# Reading an antibody interface with a bacterial TPM domain

The target is a bacterial TPM domain-containing protein: MRQALLVLLVCLCLPSAADAQRLHKEKWYQEQWCSEHGGQAEVVLSDSTRADCITATHAVEHDFGPKWAEAIGQALYYSLQTGKRAGIVLILEDQRDRVYWLRLNSTIQHFKLPIDTWAIGAGAVN

The starting antibody Fv, numbered sequentially along each chain: VH: EVQLVQSGAEVKKPGESLKISCKGSGYDFSKSSIGWVRQMPGKGLEWMGMISLVISKIYYSEKFKVQVTISADKSISTAYLQWSSLKASDTAMYYCAREYVYQGKLESYWGQGTLVTVSS VL: DIVMTQTPLSLSVTPGQPASISCRSSQSLLGSSGNSALHWYLQKPGQSPQLLIYEASNRASGVPDRFSGSGSGTDFTLKISRVEAEDVGVYYCMQDYQVPFTFGQGTKVEIK

This is the structural model for those sequences.
Amino acid sequence: MRQALLVLLVCLCLPSAADAQRLHKEKWYQEQWCSEHGGQAEVVLSDSTRADCITATHAVEHDFGPKWAEAIGQALYYSLQTGKRAGIVLILEDQRDRVYWLRLNSTIQHFKLPIDTWAIGAGAVN
Amino acid sequence: EVQLVQSGAEVKKPGESLKISCKGSGYDFSKSSIGWVRQMPGKGLEWMGMISLVISKIYYSEKFKVQVTISADKSISTAYLQWSSLKASDTAMYYCAREYVYQGKLESYWGQGTLVTVSS
Amino acid sequence: DIVMTQTPLSLSVTPGQPASISCRSSQSLLGSSGNSALHWYLQKPGQSPQLLIYEASNRASGVPDRFSGSGSGTDFTLKISRVEAEDVGVYYCMQDYQVPFTFGQGTKVEIK
Repeated sequence: MRQALLVLLVCLCLPSAADAQRLHKEKWYQEQWCSEHGGQAEVVLSDSTRADCITATHAVEHDFGPKWAEAIGQALYYSLQTGKRAGIVLILEDQRDRVYWLRLNSTIQHFKLPIDTWAIGAGAVN
Repeated sequence: EVQLVQSGAEVKKPGESLKISCKGSGYDFSKSSIGWVRQMPGKGLEWMGMISLVISKIYYSEKFKVQVTISADKSISTAYLQWSSLKASDTAMYYCAREYVYQGKLESYWGQGTLVTVSS
Repeated sequence: DIVMTQTPLSLSVTPGQPASISCRSSQSLLGSSGNSALHWYLQKPGQSPQLLIYEASNRASGVPDRFSGSGSGTDFTLKISRVEAEDVGVYYCMQDYQVPFTFGQGTKVEIK
């Protein structure tokens, strides 16, 4: 995806490259999780959109913690397109990312959204 | 209305091949999954496997993985179950089923069943 | 494979009386959202199976409210508050928590 490369130029009004600080790319997490769950990764649908992982039971979006809110919309959309249950794998690379896990699950629970969730990454270990 | 219509009853001899069909209508066949369920005479239901038509991926129960082939033809909205060499123990009723999540609800539709009788 | 165990395997009920069927899974069917991937089907004599209850407690479309489901995780119950003649058949629990999907042995319900 687009990188926020410009950290050194922030004092010069250029975008930060902070997103380049990830431990692993999203695809690295996606490939492992999807394989472990017997799914197929990066499925192009008939509307030319791309689902991250489709398993026997779920259409699953993989996102880093800060993208928790947009993951909801994408998971629901791919559930609509496939007739499978919606799923989100939230990638938490740091203990500080656990706030996004709480936000995701409290939103799902409060609105009774039909979405299953998984947490992975260094920040998901208790 | 969603319908799954299966091919008619079959009477076969051991060693013969067979392909039975399940035609779906009233929904977008290409975006669904079709499962196959066996019911031996007087016995319960056994899940055999399914095909996810979105990704054309087939999942088998280990028991059936080498005994049958599951396939589909999206152009005619039809799923198939086939044997290369039937055995008497394949005598059973075979159902196809579509399960689909809509608005958070599970919807489940079953074909009428295909009775397969294998005898000498 | 997840083993689904139903009890009883046969049930004879006086019309108008309640019935209760138990289903136990060999491992938890509980998803992270709190839903259990456990469903109940009825196969009436000579018919295809039909969905009664999905995700442990939700009635499928058109299912009378005398049918109810409860339980979570590994232990589930289907109840019929007042058994009617049309309720005769074999009841199955089924999990779609993971492949391979599996059914319970079935519970045959008959009228006395």

Every structure and binding outcome here comes from computation rather than experiment.

## The heavy loops and light CDR1

Q: The first variant makes heavy I55→T and heavy Y100→H. The isoleucine rests against target Q40, V43 and I54, while the tyrosine touches target G83 and hydrogen-bonds to the L80 backbone. Would you keep it or drop it?

A: Keep it; predicted binding improves, and this becomes the working design. Threonine holds the same neighbours, and histidine retains only the G83 contact. Heavy K31 takes over the bond to target L80, and both it and heavy S32 now meet target T82. Smaller side chains may let heavy CDR1 settle closer, though neither edit can be credited alone.

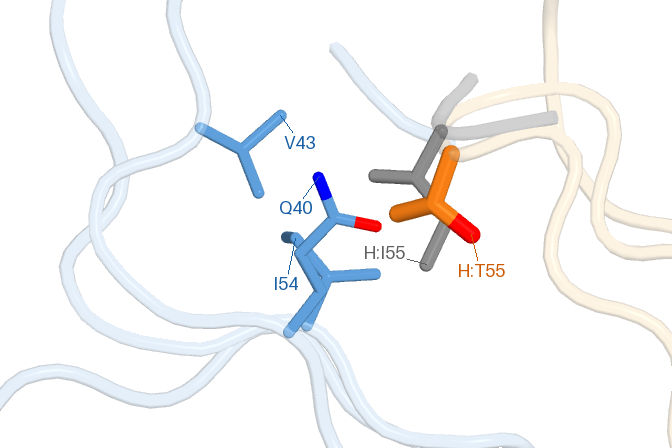
Heavy I55→T beside target Q40, V43 and I54, with the old side chain gray, the new one orange and the target blue. The close-ups each come from a single predicted structure, whose polar contacts are dashed; a bond that most other predictions lack is treated as absent in the text.

Q: Neither heavy L106 nor light N35 touches the target consistently. Are heavy L106→Y and light N35→I predicted to strengthen the hold?

A: Yes, modelled binding strengthens, and both join the working design. The tyrosine only grazes target R85, but the isoleucine lies against target P114, and the backbones of light S32 and S33 gain hydrogen bonds to target D116. A nonpolar partner for the proline ring plausibly steadies light CDR1.

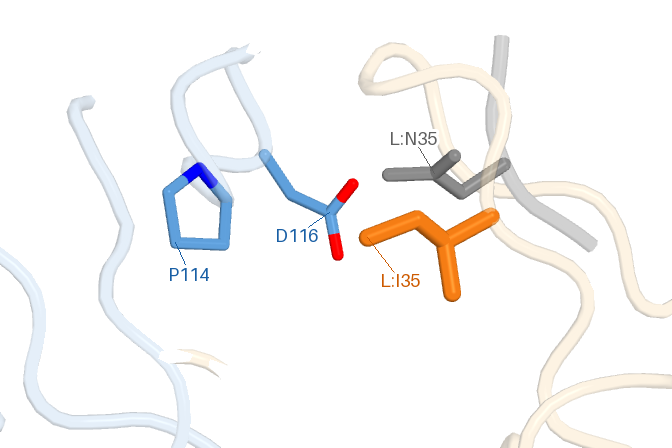
Light N35→I beside target P114 and D116.

Q: Heavy K31 leans on target Q81. Heavy V101 touches target K84 and bonds backbone to backbone with G83. Does a variant with heavy K31→Q and heavy V101→R gain or lose predicted affinity?

A: Neither; computed affinity is about the same, and the working design stands. Glutamine makes only glancing contacts. Arginine keeps the backbone bond and meets target R85, a like charge. Heavy S52 loses its hydrogen bond to target K84, and light E55 its salt bridge to target R85. New contacts with target G39 and P114 may compensate.

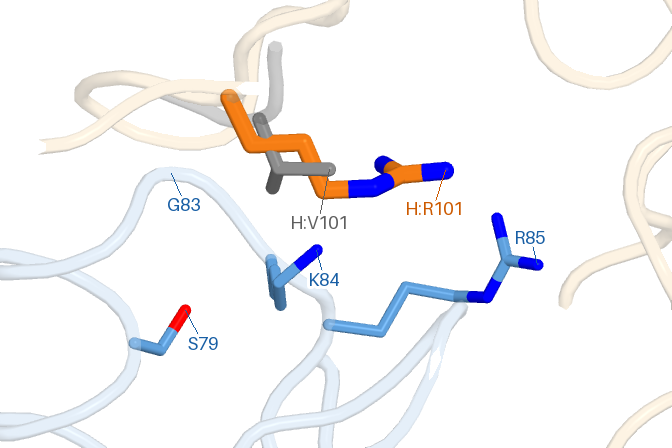
Heavy V101→R beside target G83, K84 and R85.

## Around heavy CDR2

Q: Heavy V54 sits against target T82, and light G31 just brushes target D116. Do heavy V54→L and light G31→L hurt predicted binding?

A: Yes, they hurt it in the model, so both are dropped. The heavy leucine adds target I54, and the light leucine reaches target R85 and D116. Heavy S52 again loses its bond, but that loss is tolerated in the previous variant, so the contacts leave this result unexplained.

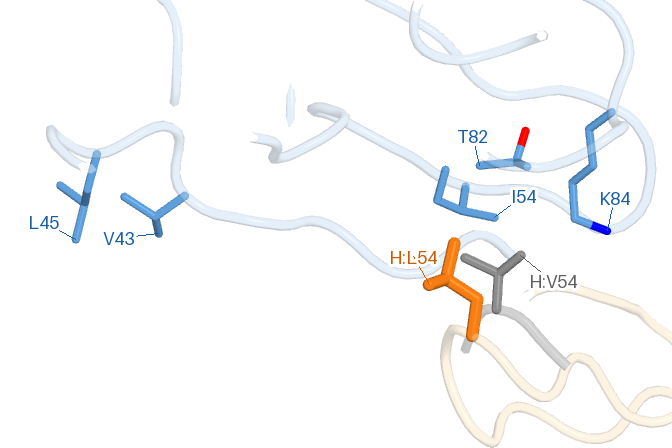
Heavy V54→L beside target I54, T82 and K84.

Q: Heavy S52 hydrogen-bonds to target K84, and light I35 rests on target P114. Which label fits heavy S52→K with light I35→R: beneficial, detrimental or neutral?

A: Detrimental, by a large predicted margin, and neither is kept. Arginine still touches the proline. Lysine bonds to the target A56 backbone but brings its positive charge close to target K84. Repulsion is a likely cost, and replacing the nonpolar isoleucine may add to it.

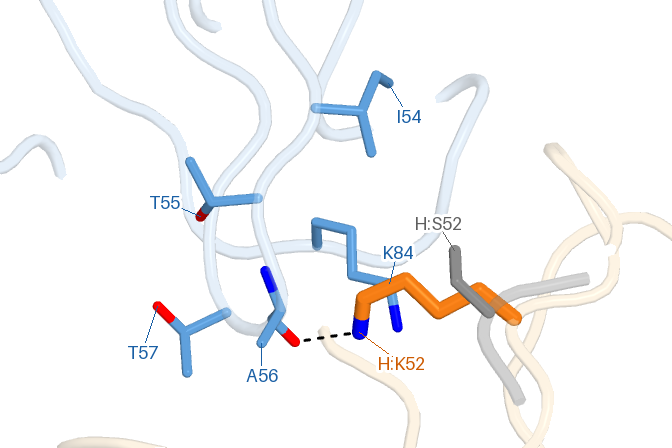
Heavy S52→K beside target I54, A56 and K84.

Q: Heavy S32 shares a backbone hydrogen bond with target T82, and heavy M50 lies against target A56. Would you keep or drop heavy S32→T with heavy M50→D?

A: Drop it; predicted binding suffers. Threonine only skims target T82, aspartate finds no lasting partner, and heavy S52 releases target K84. A short, charged side chain is probably a poor substitute for methionine beside an alanine methyl group, and threonine's branch may shift its loop.

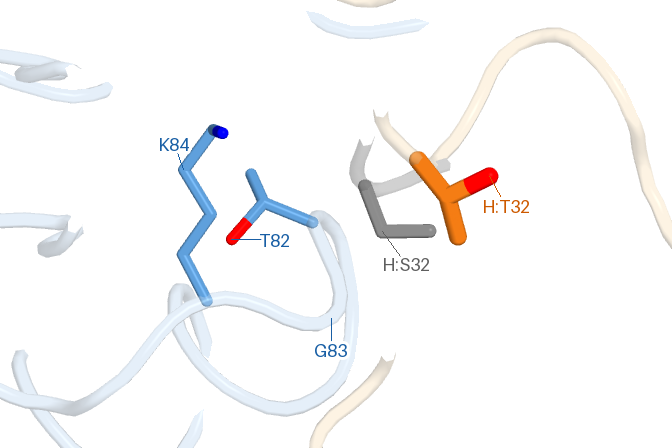
Heavy S32→T beside target T82, G83 and K84.

Q: Heavy Y59 covers target A56 and hydrogen-bonds to the backbones of G38 and A56. Heavy V101 meets target G83 and K84. Do heavy Y59→G and heavy V101→A strengthen the modelled grip?

A: No, predicted binding gets far weaker, and the working design stays. Alanine bonds to the target backbone at G83 and K84, but glycine replaces none of the tyrosine's contacts. Heavy M50, heavy S52 and light E55 also lose contacts. Removing the ring and its hydroxyl seems the larger cost, although the edits are not separated.

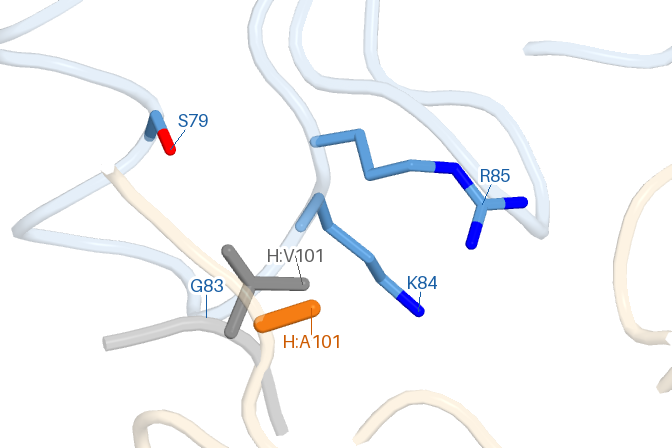
Heavy V101→A beside target G83, K84 and R85.

Q: Heavy T55 nestles among target Q40, V43 and I54, while heavy Y59 spans target G38 and A56. Is affinity expected to rise or fall with heavy T55→I and heavy Y59→N?

A: Predicted affinity falls steeply, and the variant is set aside. The antibody cannot be placed reliably on the target, so there are no new contacts to read. Isoleucine is compatible with the starting interface, which casts more suspicion on asparagine, probably too short to stand in for tyrosine.

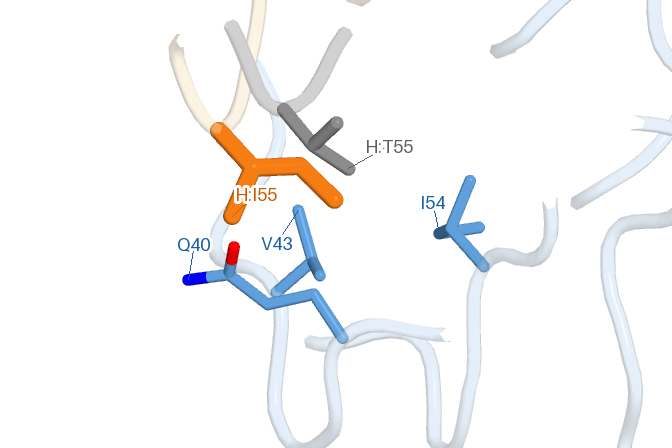
Heavy T55→I beside target Q40, V43 and I54, with the variant laid onto the working design's pose.

## The CDR1 loops

Q: Heavy S32 bonds to the target T82 backbone, and light S33 bonds to target D116 through both backbone and side chain. Do heavy S32→K and light S33→N hurt modelled binding?

A: Yes, predicted binding declines, so the serines stay. Lysine makes only faint contact around target T82, and asparagine trades target D116 for I115. Contacts appear at target G39, Q40 and A56, but others vanish at Q81, T82 and K84. Both sites may simply fit a small residue best.

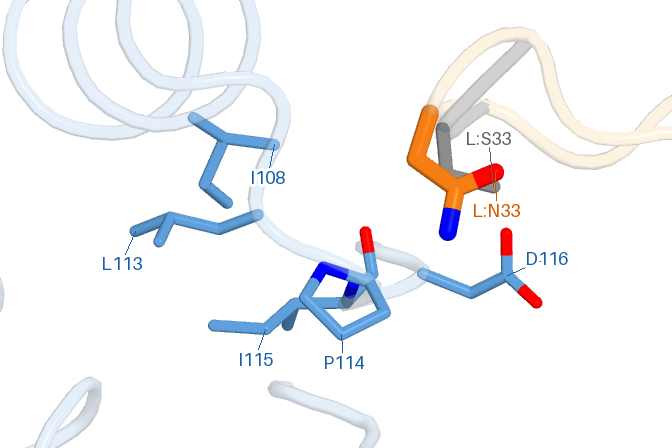
Light S33→N beside target P114, I115 and D116.

Q: Heavy K31 rests against target Q81, and light A37 scarcely reaches target R85. Is heavy K31→N with light A37→Y beneficial, detrimental or neutral?

A: Beneficial in the prediction, and both enter the working design. Asparagine hydrogen-bonds to the target Q81 backbone. Tyrosine lies along target R85 and D116 and bonds to the aspartate. Light V99 gains contact with target A56, while light E55 loses its salt bridge. The ring probably fills space that alanine leaves open, though asparagine may share the credit.

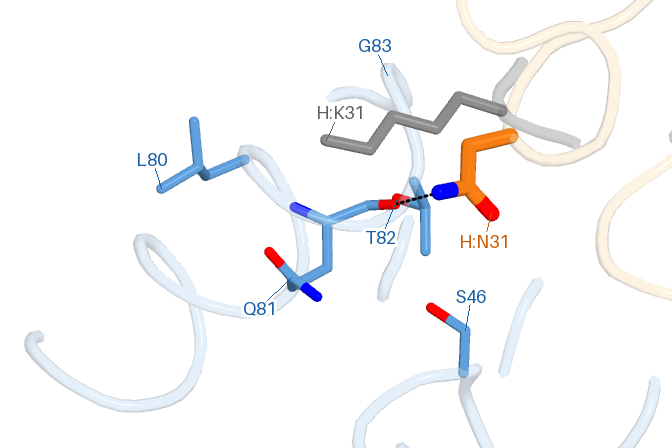
Heavy K31→N beside target L80, Q81 and T82.

Q: Heavy H100 touches target G83, and light Y37 engages target R85 and D116. Would you keep or drop heavy H100→Y with light Y37→A?

A: Drop it; computed binding suffers. The heavy tyrosine touches target G83 much as histidine does, whereas alanine gives up target D116 and hardly meets R85. The contacts therefore suggest that the light edit is the costlier one.

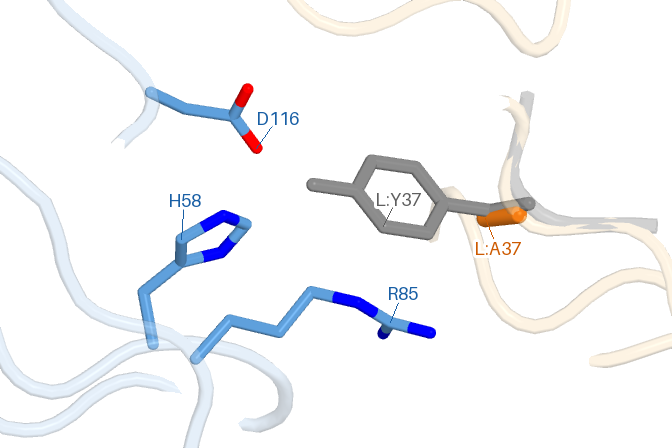
Light Y37→A beside target H58, R85 and D116.

## Light CDR1 and its partner loops

Q: Light Y37 lies across target R85 and D116, and light V99 touches target A56. Do light Y37→N and light V99→M strengthen the predicted hold?

A: No, modelled binding is far weaker, and neither is carried forward. No trustworthy arrangement of the complex emerges, so any reason is tentative. Asparagine may lack the tyrosine's reach, or methionine may crowd target A56.

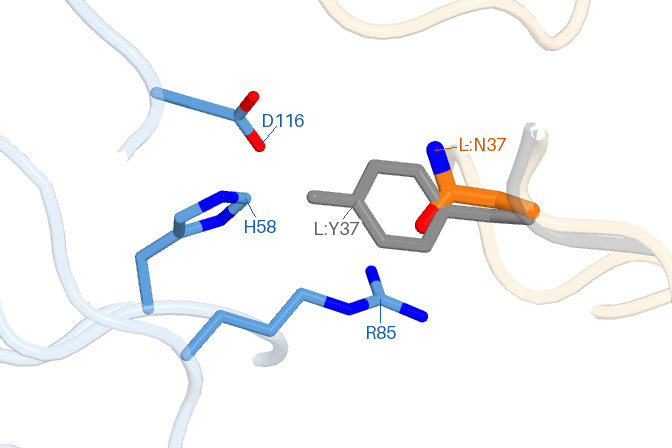
Light Y37→N beside target H58, R85 and D116, with the variant laid onto the working design's pose.

Q: Light S32 hydrogen-bonds to target D116 and to both the backbone and side chain of T117. Light F101 presses on target T57. Do light S32→N and light F101→N gain or lose predicted affinity?

A: They lose a great deal in the model, and the working design stands. Light N32 keeps the backbone bonds but loses the one to the target T117 side chain, while light N101 falls out of contact. Both the missing ring and the missing hydroxyl could contribute.

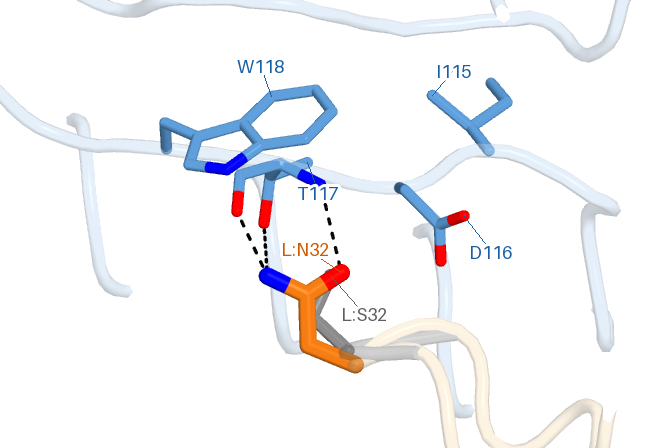
Light S32→N beside target D116, T117 and W118.

Q: Heavy V54 now touches target I54 and T82, and light S32 bonds to target D116 and T117. Do heavy V54→H and light S32→F hurt predicted binding?

A: Yes, computed binding drops sharply, and both are discarded. Histidine keeps target T82 but loses I54. Phenylalanine retains the backbone bond to target D116 and leans on T117 without bonding to it. Bulk apparently cannot replace serine's hydroxyl, and histidine may suit its partly nonpolar site poorly.

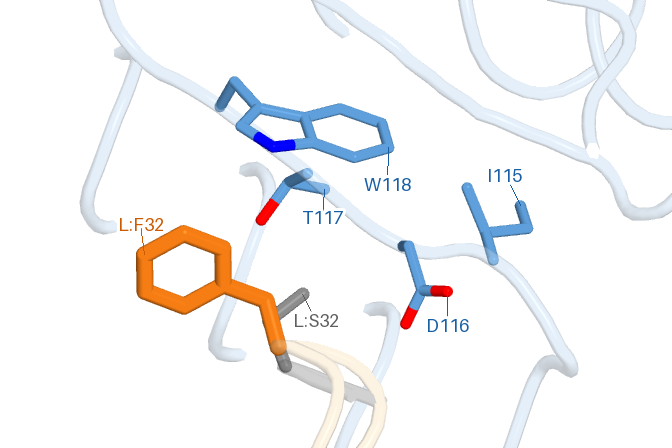
Light S32→F beside target D116, T117 and W118.

## The whole interface

The best design carries heavy K31→N, I55→T, Y100→H and L106→Y, with light N35→I and A37→Y. Its interface is confidently modelled, and it is predicted to bind far better than the start.

Its sequence: VH: EVQLVQSGAEVKKPGESLKISCKGSGYDFSNSSIGWVRQMPGKGLEWMGMISLVTSKIYYSEKFKVQVTISADKSISTAYLQWSSLKASDTAMYYCAREHVYQGKYESYWGQGTLVTVSS VL: DIVMTQTPLSLSVTPGQPASISCRSSQSLLGSSGISYLHWYLQKPGQSPQLLIYEASNRASGVPDRFSGSGSGTDFTLKISRVEAEDVGVYYCMQDYQVPFTFGQGTKVEIK

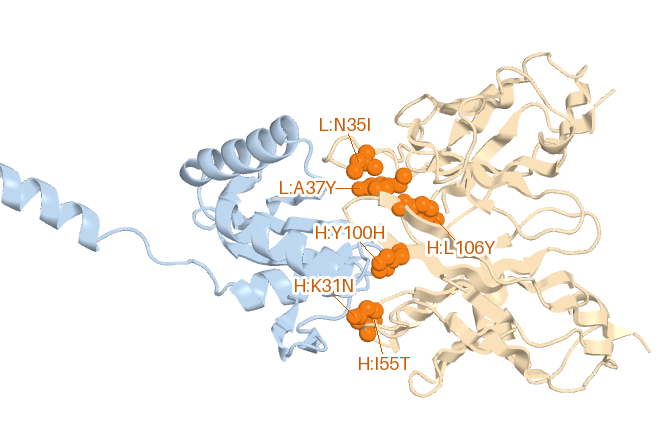
The final complex, with the target pale blue, the binder pale orange and the side chains that differ from the start as orange spheres.

What does this target want? Because the edits come in pairs, each preference is an inference. Around target G38, A56 and T57, the predictions favor aromatic and nonpolar side chains: heavy Y59, which also bonds to the target backbone, heavy M50, and light V99 and F101. Compact heavy V54 and T55 suit the surface around target I54.

Along target Q81 to K84, they favor modest polar residues at heavy N31, S32, S33, S52 and H100, plus the backbone bond from heavy V101. Target R85 takes a salt bridge from light D96, which no variant tests, and a ring from light Y37, which also bonds to target D116. From target P114 to T117, the favored partners are nonpolar light I35 and the small hydroxyls of light S32 and S33.

The predictions disfavor stripping away the rings at heavy Y59, light Y37 and light F101, enlarging the interface serines, and placing charges at heavy positions 50 and 52.